Target, Rieske domain-containing protein: MSTGHRDVVVAGLADLRERERVVVEVDGLELGVYLHAGEVRAWHNVCPHQGGPVCQGKIMPRTIQPLRDDRKSAGPAFHPADRNIVCPWHGFEFDILTGRHPAHSGVGLRPIPVRVEGDEVIVTI
Starting nanobody, numbered sequentially along the chain: QVQLQESGGGLVQPGGSLRLSCAASGTTVSRIPMGWYRQAPGKERELVASILTDGSASYAESVEGRFTISRDNVKNTLYLQMNSLKPEDTAMYYCRDFQSGSWGQGTQVTVSS

Predicted starting complex, target first:
Amino acid sequence: MSTGHRDVVVAGLADLRERERVVVEVDGLELGVYLHAGEVRAWHNVCPHQGGPVCQGKIMPRTIQPLRDDRKSAGPAFHPADRNIVCPWHGFEFDILTGRHPAHSGVGLRPIPVRVEGDEVIVTI
Amino acid sequence: QVQLQESGGGLVQPGGSLRLSCAASGTTVSRIPMGWYRQAPGKERELVASILTDGSASYAESVEGRFTISRDNVKNTLYLQMNSLKPEDTAMYYCRDFQSGSWGQGTQVTVSS
């Protein structure tokens, strides 16, 4: 208990299918577990900006700026598939699958190892 | 240490109802995710219902609309209300504390005419 990793069931797979995400606490560690595009991810519920509860944030399409044939902006639009987690404190956005800020800095969410076995969603702490 | 004790199983006719109970000690059922599993002879154990810390519940397709998971914080007990029982619901039923990984001993449900 004082050392090493352990596997913990945090949800049933049906919970993720029905809710996009679940927020859970394991051994004092709060994390968000997401299912997107058939992939599962778990992120520490701490925004790298100032520590906000990022996993309580909304999931929004990534904003893009498509171009017209004359290479001028056609106005803002939403990426058809990419989704961001939006921290509720200051609106920082992180790609749901990579955990990275869209401006590609060194800023990202802390990953928690996660997998699905049968009907169970399992994290490794 | 977490201990879980199931009760409420028995023999029931098709279409009948049972309520399973899982009395917990060493943990607080309202603060952890939990689930009910079942295992029929010759089959793998399957998750049939789960309840998350915020009270949100989810079900296997085979039982949705017929089973309801709930909890009673005063009695520190998890429940599975099983309605419209079918012979294919015959199994040993187990509760599980997801956080500790602890299992109960199981309670048998037999649906037979």
Every structure and every change in binding described here was computed, not measured.

## Variant 1: p.Ser50Leu + p.Phe98Ile

Problem: The starting design is the first parent sequence. Can CDR2 trade a small polar serine for leucine while CDR3 trades an aromatic phenylalanine for branched isoleucine?

Solution: The pair ranks far lower than the parent sequence, which stays in place. In the parent, Ser50 hydrogen-bonds to the target's Asp15, and Phe98 lies against the target's Val9 and Ala11. With both mutations, the model no longer places the binder with confidence. Leucine cannot hydrogen-bond through its side chain, which may contribute, but the two mutations cannot be separated here.

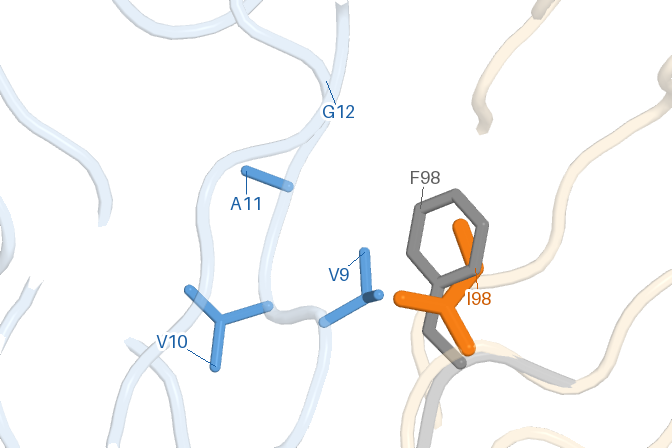
Close-up of p.Phe98Ile laid onto the parent's pose, with the old side chain gray, the new one orange and the target's Val9, Val10, Ala11 and Gly12 blue. Here and below, any dashes link polar atoms that lie close in one sampled model; a bond that most other predictions lack is treated as absent in the text.

## Variant 2: p.Phe98Gly

Problem: What if the CDR3 phenylalanine is cut back to glycine, leaving no side chain at all?

Solution: The mutation is computed to be strongly unfavorable, and the parent sequence is kept. Phe98 covers the target's Val9 and Ala11, both hydrophobic. Glycine has nothing to cover them with, which probably explains why no reliable placement is predicted.

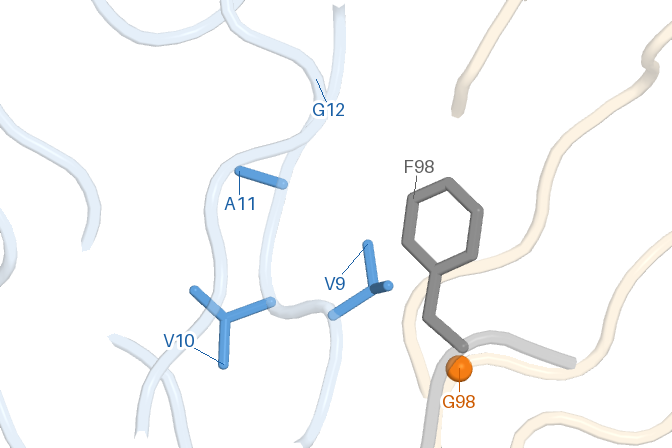
Close-up of p.Phe98Gly laid onto the parent's pose, near the target's Val9, Val10, Ala11 and Gly12.

## Variant 3: p.Ser50Gly

Problem: Ser50 in CDR2 is already small. Does it matter if its hydroxyl group goes too?

Solution: It underperforms in silico by a wide margin, so the parent sequence does not change. Ser50 hydrogen-bonds to the target's Asp15, and glycine has no side chain to do so. Losing that polar partner for an acidic residue is a likely reason that the predicted placement becomes uncertain.

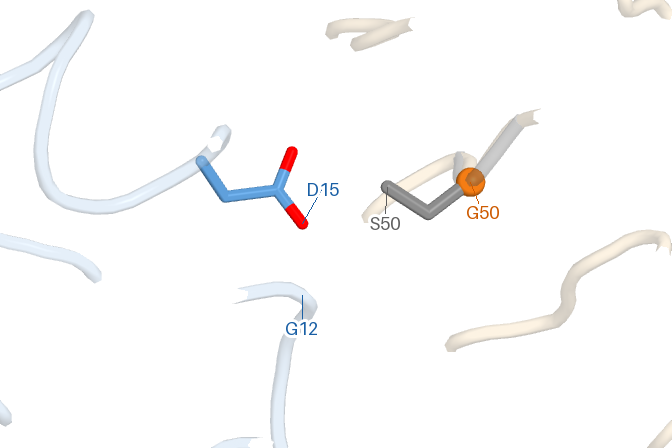
Close-up of p.Ser50Gly laid onto the parent's pose, near the target's Gly12 and Asp15.

## Variant 4: p.Ser58Arg

Problem: Could a long, positively charged arginine do more than a short serine at CDR2 position 58?

Solution: Predicted binding is sharply reduced, and the parent sequence remains. Ser58 sits against the target's Ala14 and Asp15 and hydrogen-bonds to Asp15, Glu18 and Arg19. Two of those are acidic, so charge alone would not foretell this loss. Arginine's bulk may be the trouble, but with no trustworthy pose that stays a guess.

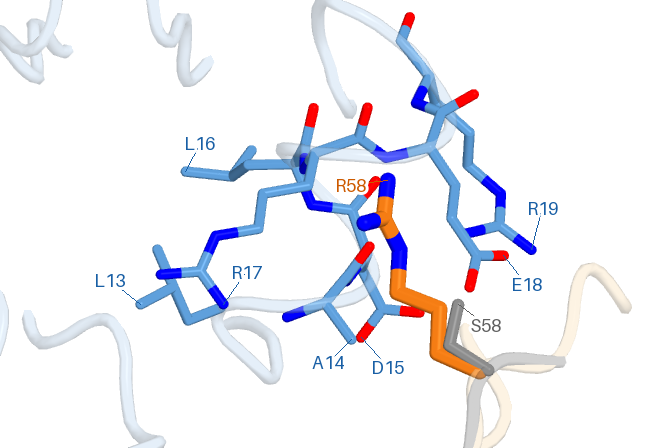
Close-up of p.Ser58Arg laid onto the parent's pose, near the target's Leu13, Ala14, Asp15, Leu16, Arg17, Glu18 and Arg19.

## Variant 5: p.Phe98Leu

Problem: Leucine is hydrophobic, like phenylalanine, but has no ring. Is greasiness enough at position 98?

Solution: Apparently not: this variant ranks far lower, and the parent sequence holds. Phe98's contacts with the target's Val9 and Ala11 are not confidently reproduced. Since leucine keeps the hydrophobic character, the lost aromatic ring is the likelier cause.

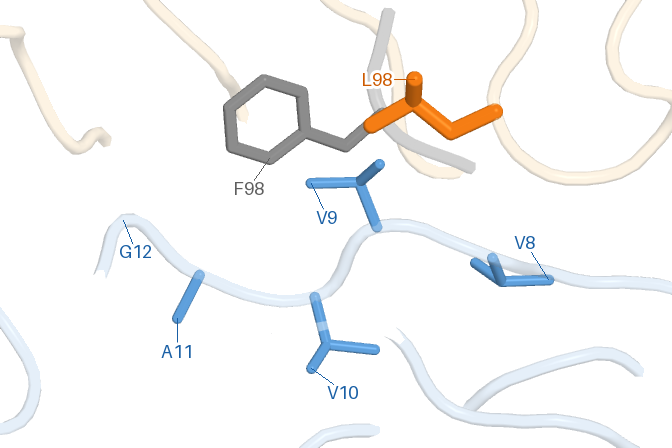
Close-up of p.Phe98Leu near the target's Val8, Val9, Val10, Ala11 and Gly12.

## Variant 6: p.Tyr59Phe

Problem: At CDR2 position 59, tyrosine and phenylalanine differ by a single hydroxyl group. Does removing it change anything?

Solution: The mutation is computed to be favorable, and the version with Phe59 becomes the parent sequence. Tyr59 makes only marginal contact with the target's Ala14 and Glu18; Phe59 keeps just the marginal contact with Ala14. These contacts do not explain the gain.

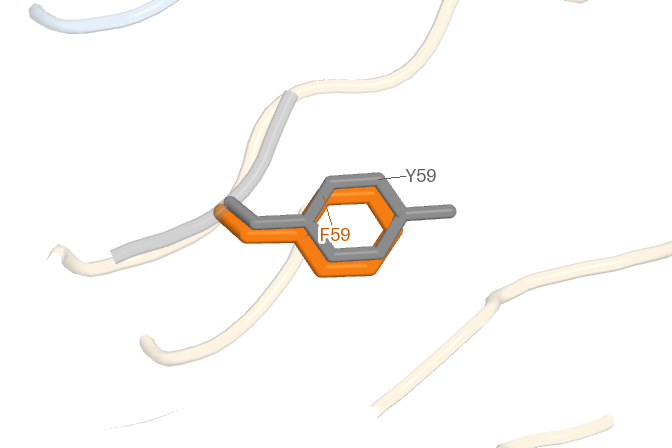
Close-up of p.Tyr59Phe, with no target residue near enough to be drawn.

## Variant 7: p.Phe98Gly

Problem: Now that the parent sequence carries Phe59, is glycine at position 98 any better tolerated?

Solution: No. There is again a large predicted loss, and the parent sequence stays as it was. Phe98 still rests on the target's Val9 and Ala11, and the glycine version still lacks a dependable pose. The new background does not appear to make up for the missing hydrophobic side chain.

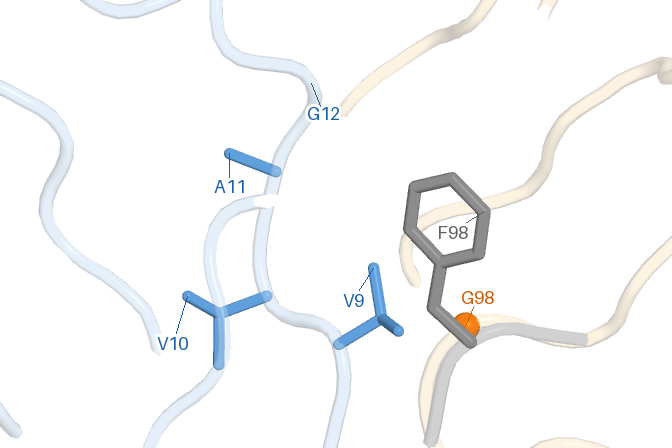
Close-up of p.Phe98Gly laid onto the pose of the Phe59 parent, near the target's Val9, Val10, Ala11 and Gly12.

## Variant 8: p.Leu52Pro + p.Ser58Gln

Problem: Can CDR2 take a rigid proline at position 52 together with a longer polar side chain at position 58?

Solution: The combination performs far worse in silico, and the parent sequence is retained. Leu52 contacts the target's Ala11, Asp15 and Val22, while Ser58 touches Ala14 and Asp15 and hydrogen-bonds to Asp15 and Glu18. None of this is confidently recovered. Proline's rigidity could disturb the loop, but the pair does not show which mutation does the harm.

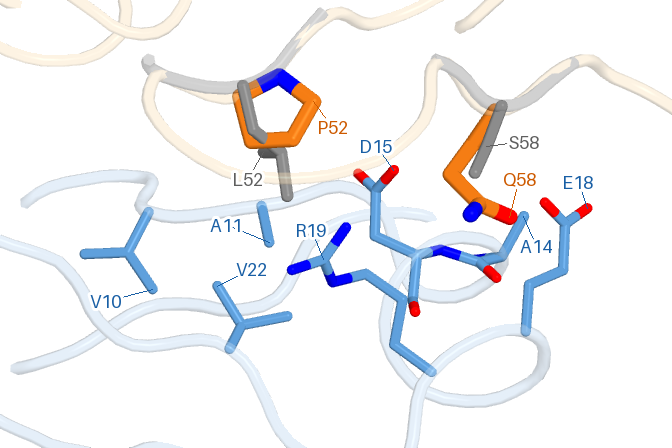
Close-up of p.Leu52Pro and p.Ser58Gln laid onto the parent's pose, near the target's Val10, Ala11, Ala14, Asp15, Glu18, Arg19 and Val22.

## Variant 9: p.Ala57Asp + p.Phe98Tyr

Problem: Tyrosine keeps the aromatic ring at position 98. Does it work when CDR2 also gains a negative charge at position 57?

Solution: This variant is computed to be highly unfavorable, so the parent sequence carries on. Ala57 lies at the edge of the target's Asp15 and Glu18, and Phe98 sits on Val9 and Ala11. An added aspartate near two acidic residues would be expected to repel them. That may be enough to spoil the pose, so tyrosine at position 98 is not fairly tested.

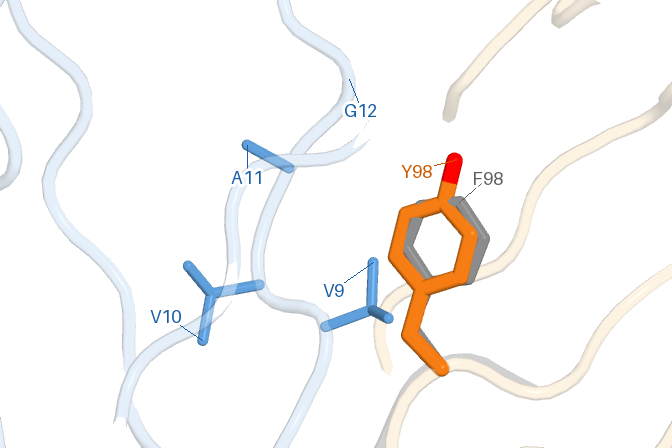
Close-up of p.Phe98Tyr near the target's Val9, Val10, Ala11 and Gly12.

## Variant 10: p.Leu52Ala + p.Phe98Asn

Problem: What happens when leucine shrinks to alanine in CDR2 and phenylalanine becomes polar asparagine in CDR3?

Solution: A large predicted loss follows, and the parent sequence is unchanged. Leu52 covers the target's Ala11, Asp15 and Val22; Phe98 covers Val9 and Ala11. The two mutations together remove much hydrophobic surface, a plausible reason for the unreliable pose, though their shares cannot be divided.

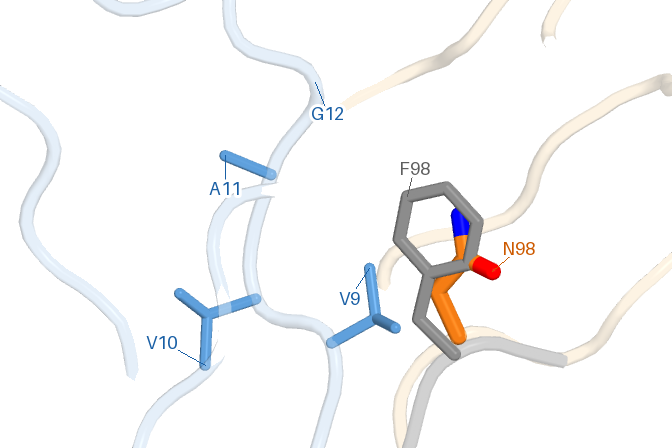
Close-up of p.Phe98Asn laid onto the parent's pose, near the target's Val9, Val10, Ala11 and Gly12.

## Variant 11: p.Leu52Tyr + p.Ser58His

Problem: Would two larger, ring-bearing side chains fill the CDR2 surface better than leucine and serine?

Solution: They rank much lower, and the parent sequence stands. Neither Leu52's contacts with the target's Ala11, Asp15 and Val22 nor Ser58's hydrogen bonds to Asp15 and Glu18 are confidently kept. Both new side chains are bulkier, so crowding is possible, but neither is isolated.

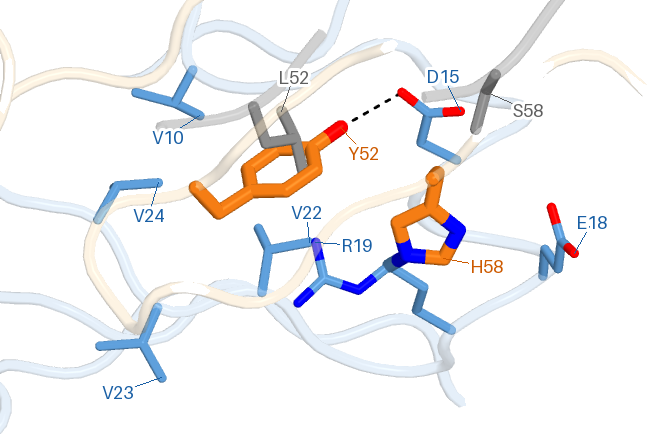
Close-up of p.Leu52Tyr and p.Ser58His near the target's Val10, Asp15, Glu18, Arg19, Val22, Val23 and Val24.

## Variant 12: p.Leu52Phe

Problem: Taken alone, can a hydrophobic aromatic ring stand in for leucine at position 52?

Solution: Predicted binding is again greatly reduced, leaving the parent sequence in place. Leu52 touches the target's Ala11, Asp15 and Val22, and phenylalanine yields no settled arrangement there. It is just as hydrophobic, so its larger size or different shape is the more likely obstacle.

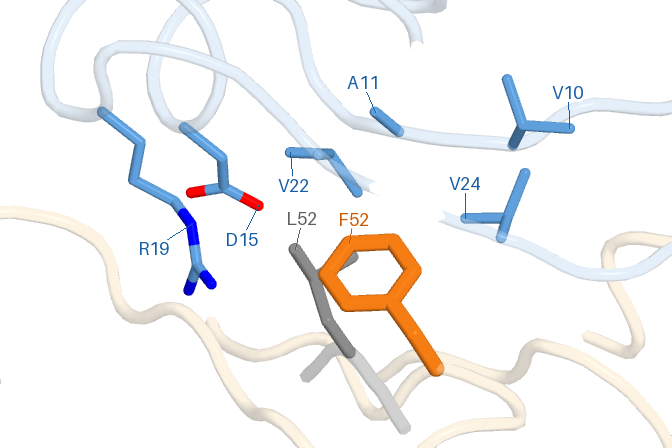
Close-up of p.Leu52Phe near the target's Val10, Ala11, Asp15, Arg19, Val22 and Val24.

## Variant 13: p.Ile32Thr + p.Pro33Asn

Problem: Can CDR1 contribute more if isoleucine and proline, both nonpolar, give way to polar threonine and asparagine?

Solution: The pair outperforms the parent sequence in silico and replaces it. Position 32 has no steady contact with the target before or after. Pro33 only grazes the target's Val10, whereas Asn33's side chain hydrogen-bonds to Val10's backbone. Elsewhere, Leu52 gains contact with Arg19 and loses Ala11. The new hydrogen bond is a plausible source of the gain, but Thr32 was not tested separately.

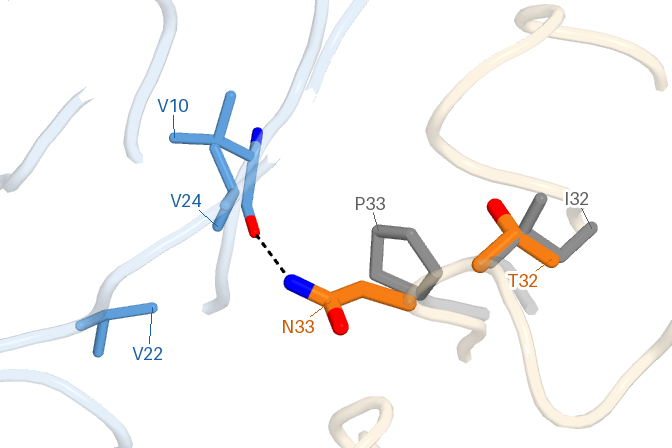
Close-up of p.Ile32Thr and p.Pro33Asn near the target's Val10, Val22 and Val24.

## Variant 14: p.Gln99Phe

Problem: Next to Phe98 in CDR3 is a polar glutamine. What does a second phenylalanine do there?

Solution: It brings a predicted gain, and the variant becomes the parent sequence. Gln99 hydrogen-bonds through its side chain to the backbone of the target's Glu25, and through its own backbone to Arg6. Phe99 keeps the Arg6 bond, gives up the Glu25 one, and lies against Val24 and Val26. Hydrophobic contact with two valines probably outweighs the lost hydrogen bond.

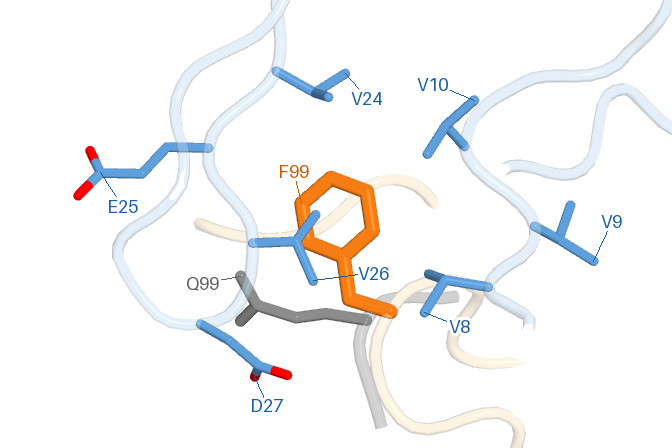
Close-up of p.Gln99Phe near the target's Val8, Val9, Val10, Val24, Glu25, Val26 and Asp27.

## Variant 15: p.Leu52Arg

Problem: Leu52 now has an altered set of neighbors. Will the position accept a positive charge?

Solution: Arginine is computed to be very unfavorable, and the parent sequence is kept. Leu52 contacts the target's Asp15, Arg19 and Val22. Asp15 could attract an arginine, but Arg19 would repel it and Val22 offers it no polar partner. That mismatch may underlie the lack of a credible pose.

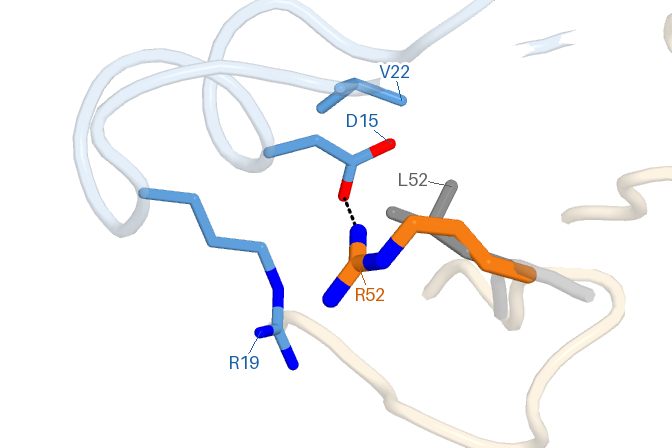
Close-up of p.Leu52Arg near the target's Asp15, Arg19 and Val22.

## Variant 16: p.Phe99Ser

Problem: Does position 99 need its large hydrophobic ring, or will a small polar serine do?

Solution: Serine ranks lower than the parent sequence, which remains. Its backbone still hydrogen-bonds to the target's Arg6, but the contacts Phe99 makes with Val24 and Val26 are gone. This loss of hydrophobic contact likely accounts for the drop.

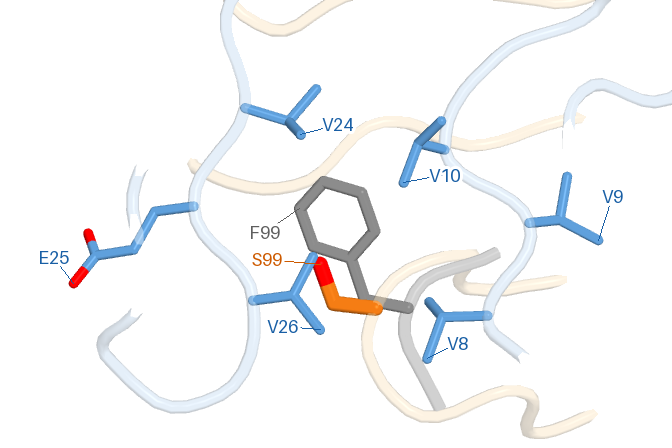
Close-up of p.Phe99Ser near the target's Val8, Val9, Val10, Val24, Glu25 and Val26.

## The final design

The overall best is the variant with p.Ile32Thr + p.Pro33Asn + p.Tyr59Phe + p.Gln99Phe, which ranks far higher than the starting design, with a confidently predicted interface.

Final nanobody: QVQLQESGGGLVQPGGSLRLSCAASGTTVSRTNMGWYRQAPGKERELVASILTDGSASFAESVEGRFTISRDNVKNTLYLQMNSLKPEDTAMYYCRDFFSGSWGQGTQVTVSS

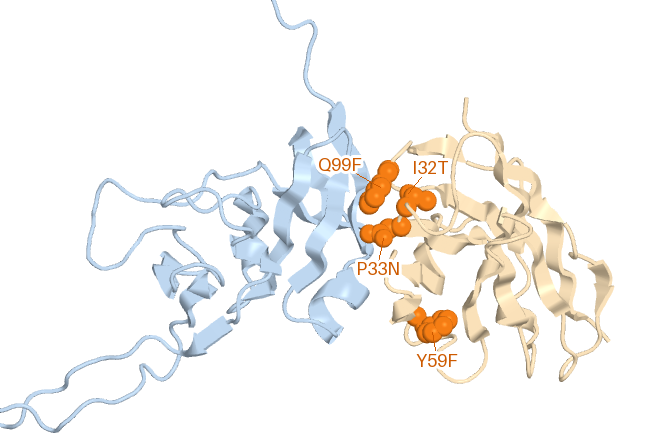
The whole final complex, with the target pale blue, the binder pale orange and the side chains that differ from the start shown as orange spheres.

## What this target wants from a binder

The predictions favor a hydrophobic CDR3 tip. Phe98 covers the target's Val9 and Ala11, and neither leucine nor glycine replaces it; isoleucine, tyrosine and asparagine also fail, but only alongside other mutations. At position 99, phenylalanine against Val24 and Val26 is favored over both glutamine and serine.

CDR2 calls for small polar residues facing the target's acidic patch. Ser50 pairs with Asp15, and Ser58 with Asp15, Glu18 and Arg19. Glycine at 50 and arginine at 58 are best avoided; an added negative charge at 57 is suspect, though untested alone. Between them, position 52 favors leucine: phenylalanine and arginine each fail alone, while proline, alanine and tyrosine fail in pairs.

In CDR1, asparagine at 33 is a promising polar contact for Val10's backbone, with its credit shared with Thr32. Phe59 is favored for reasons the contacts leave open. Arg96, which forms a salt bridge with the target's Glu120, and Tyr37, which hydrogen-bonds to it, were never varied; keeping them is sensible, but their importance is untested.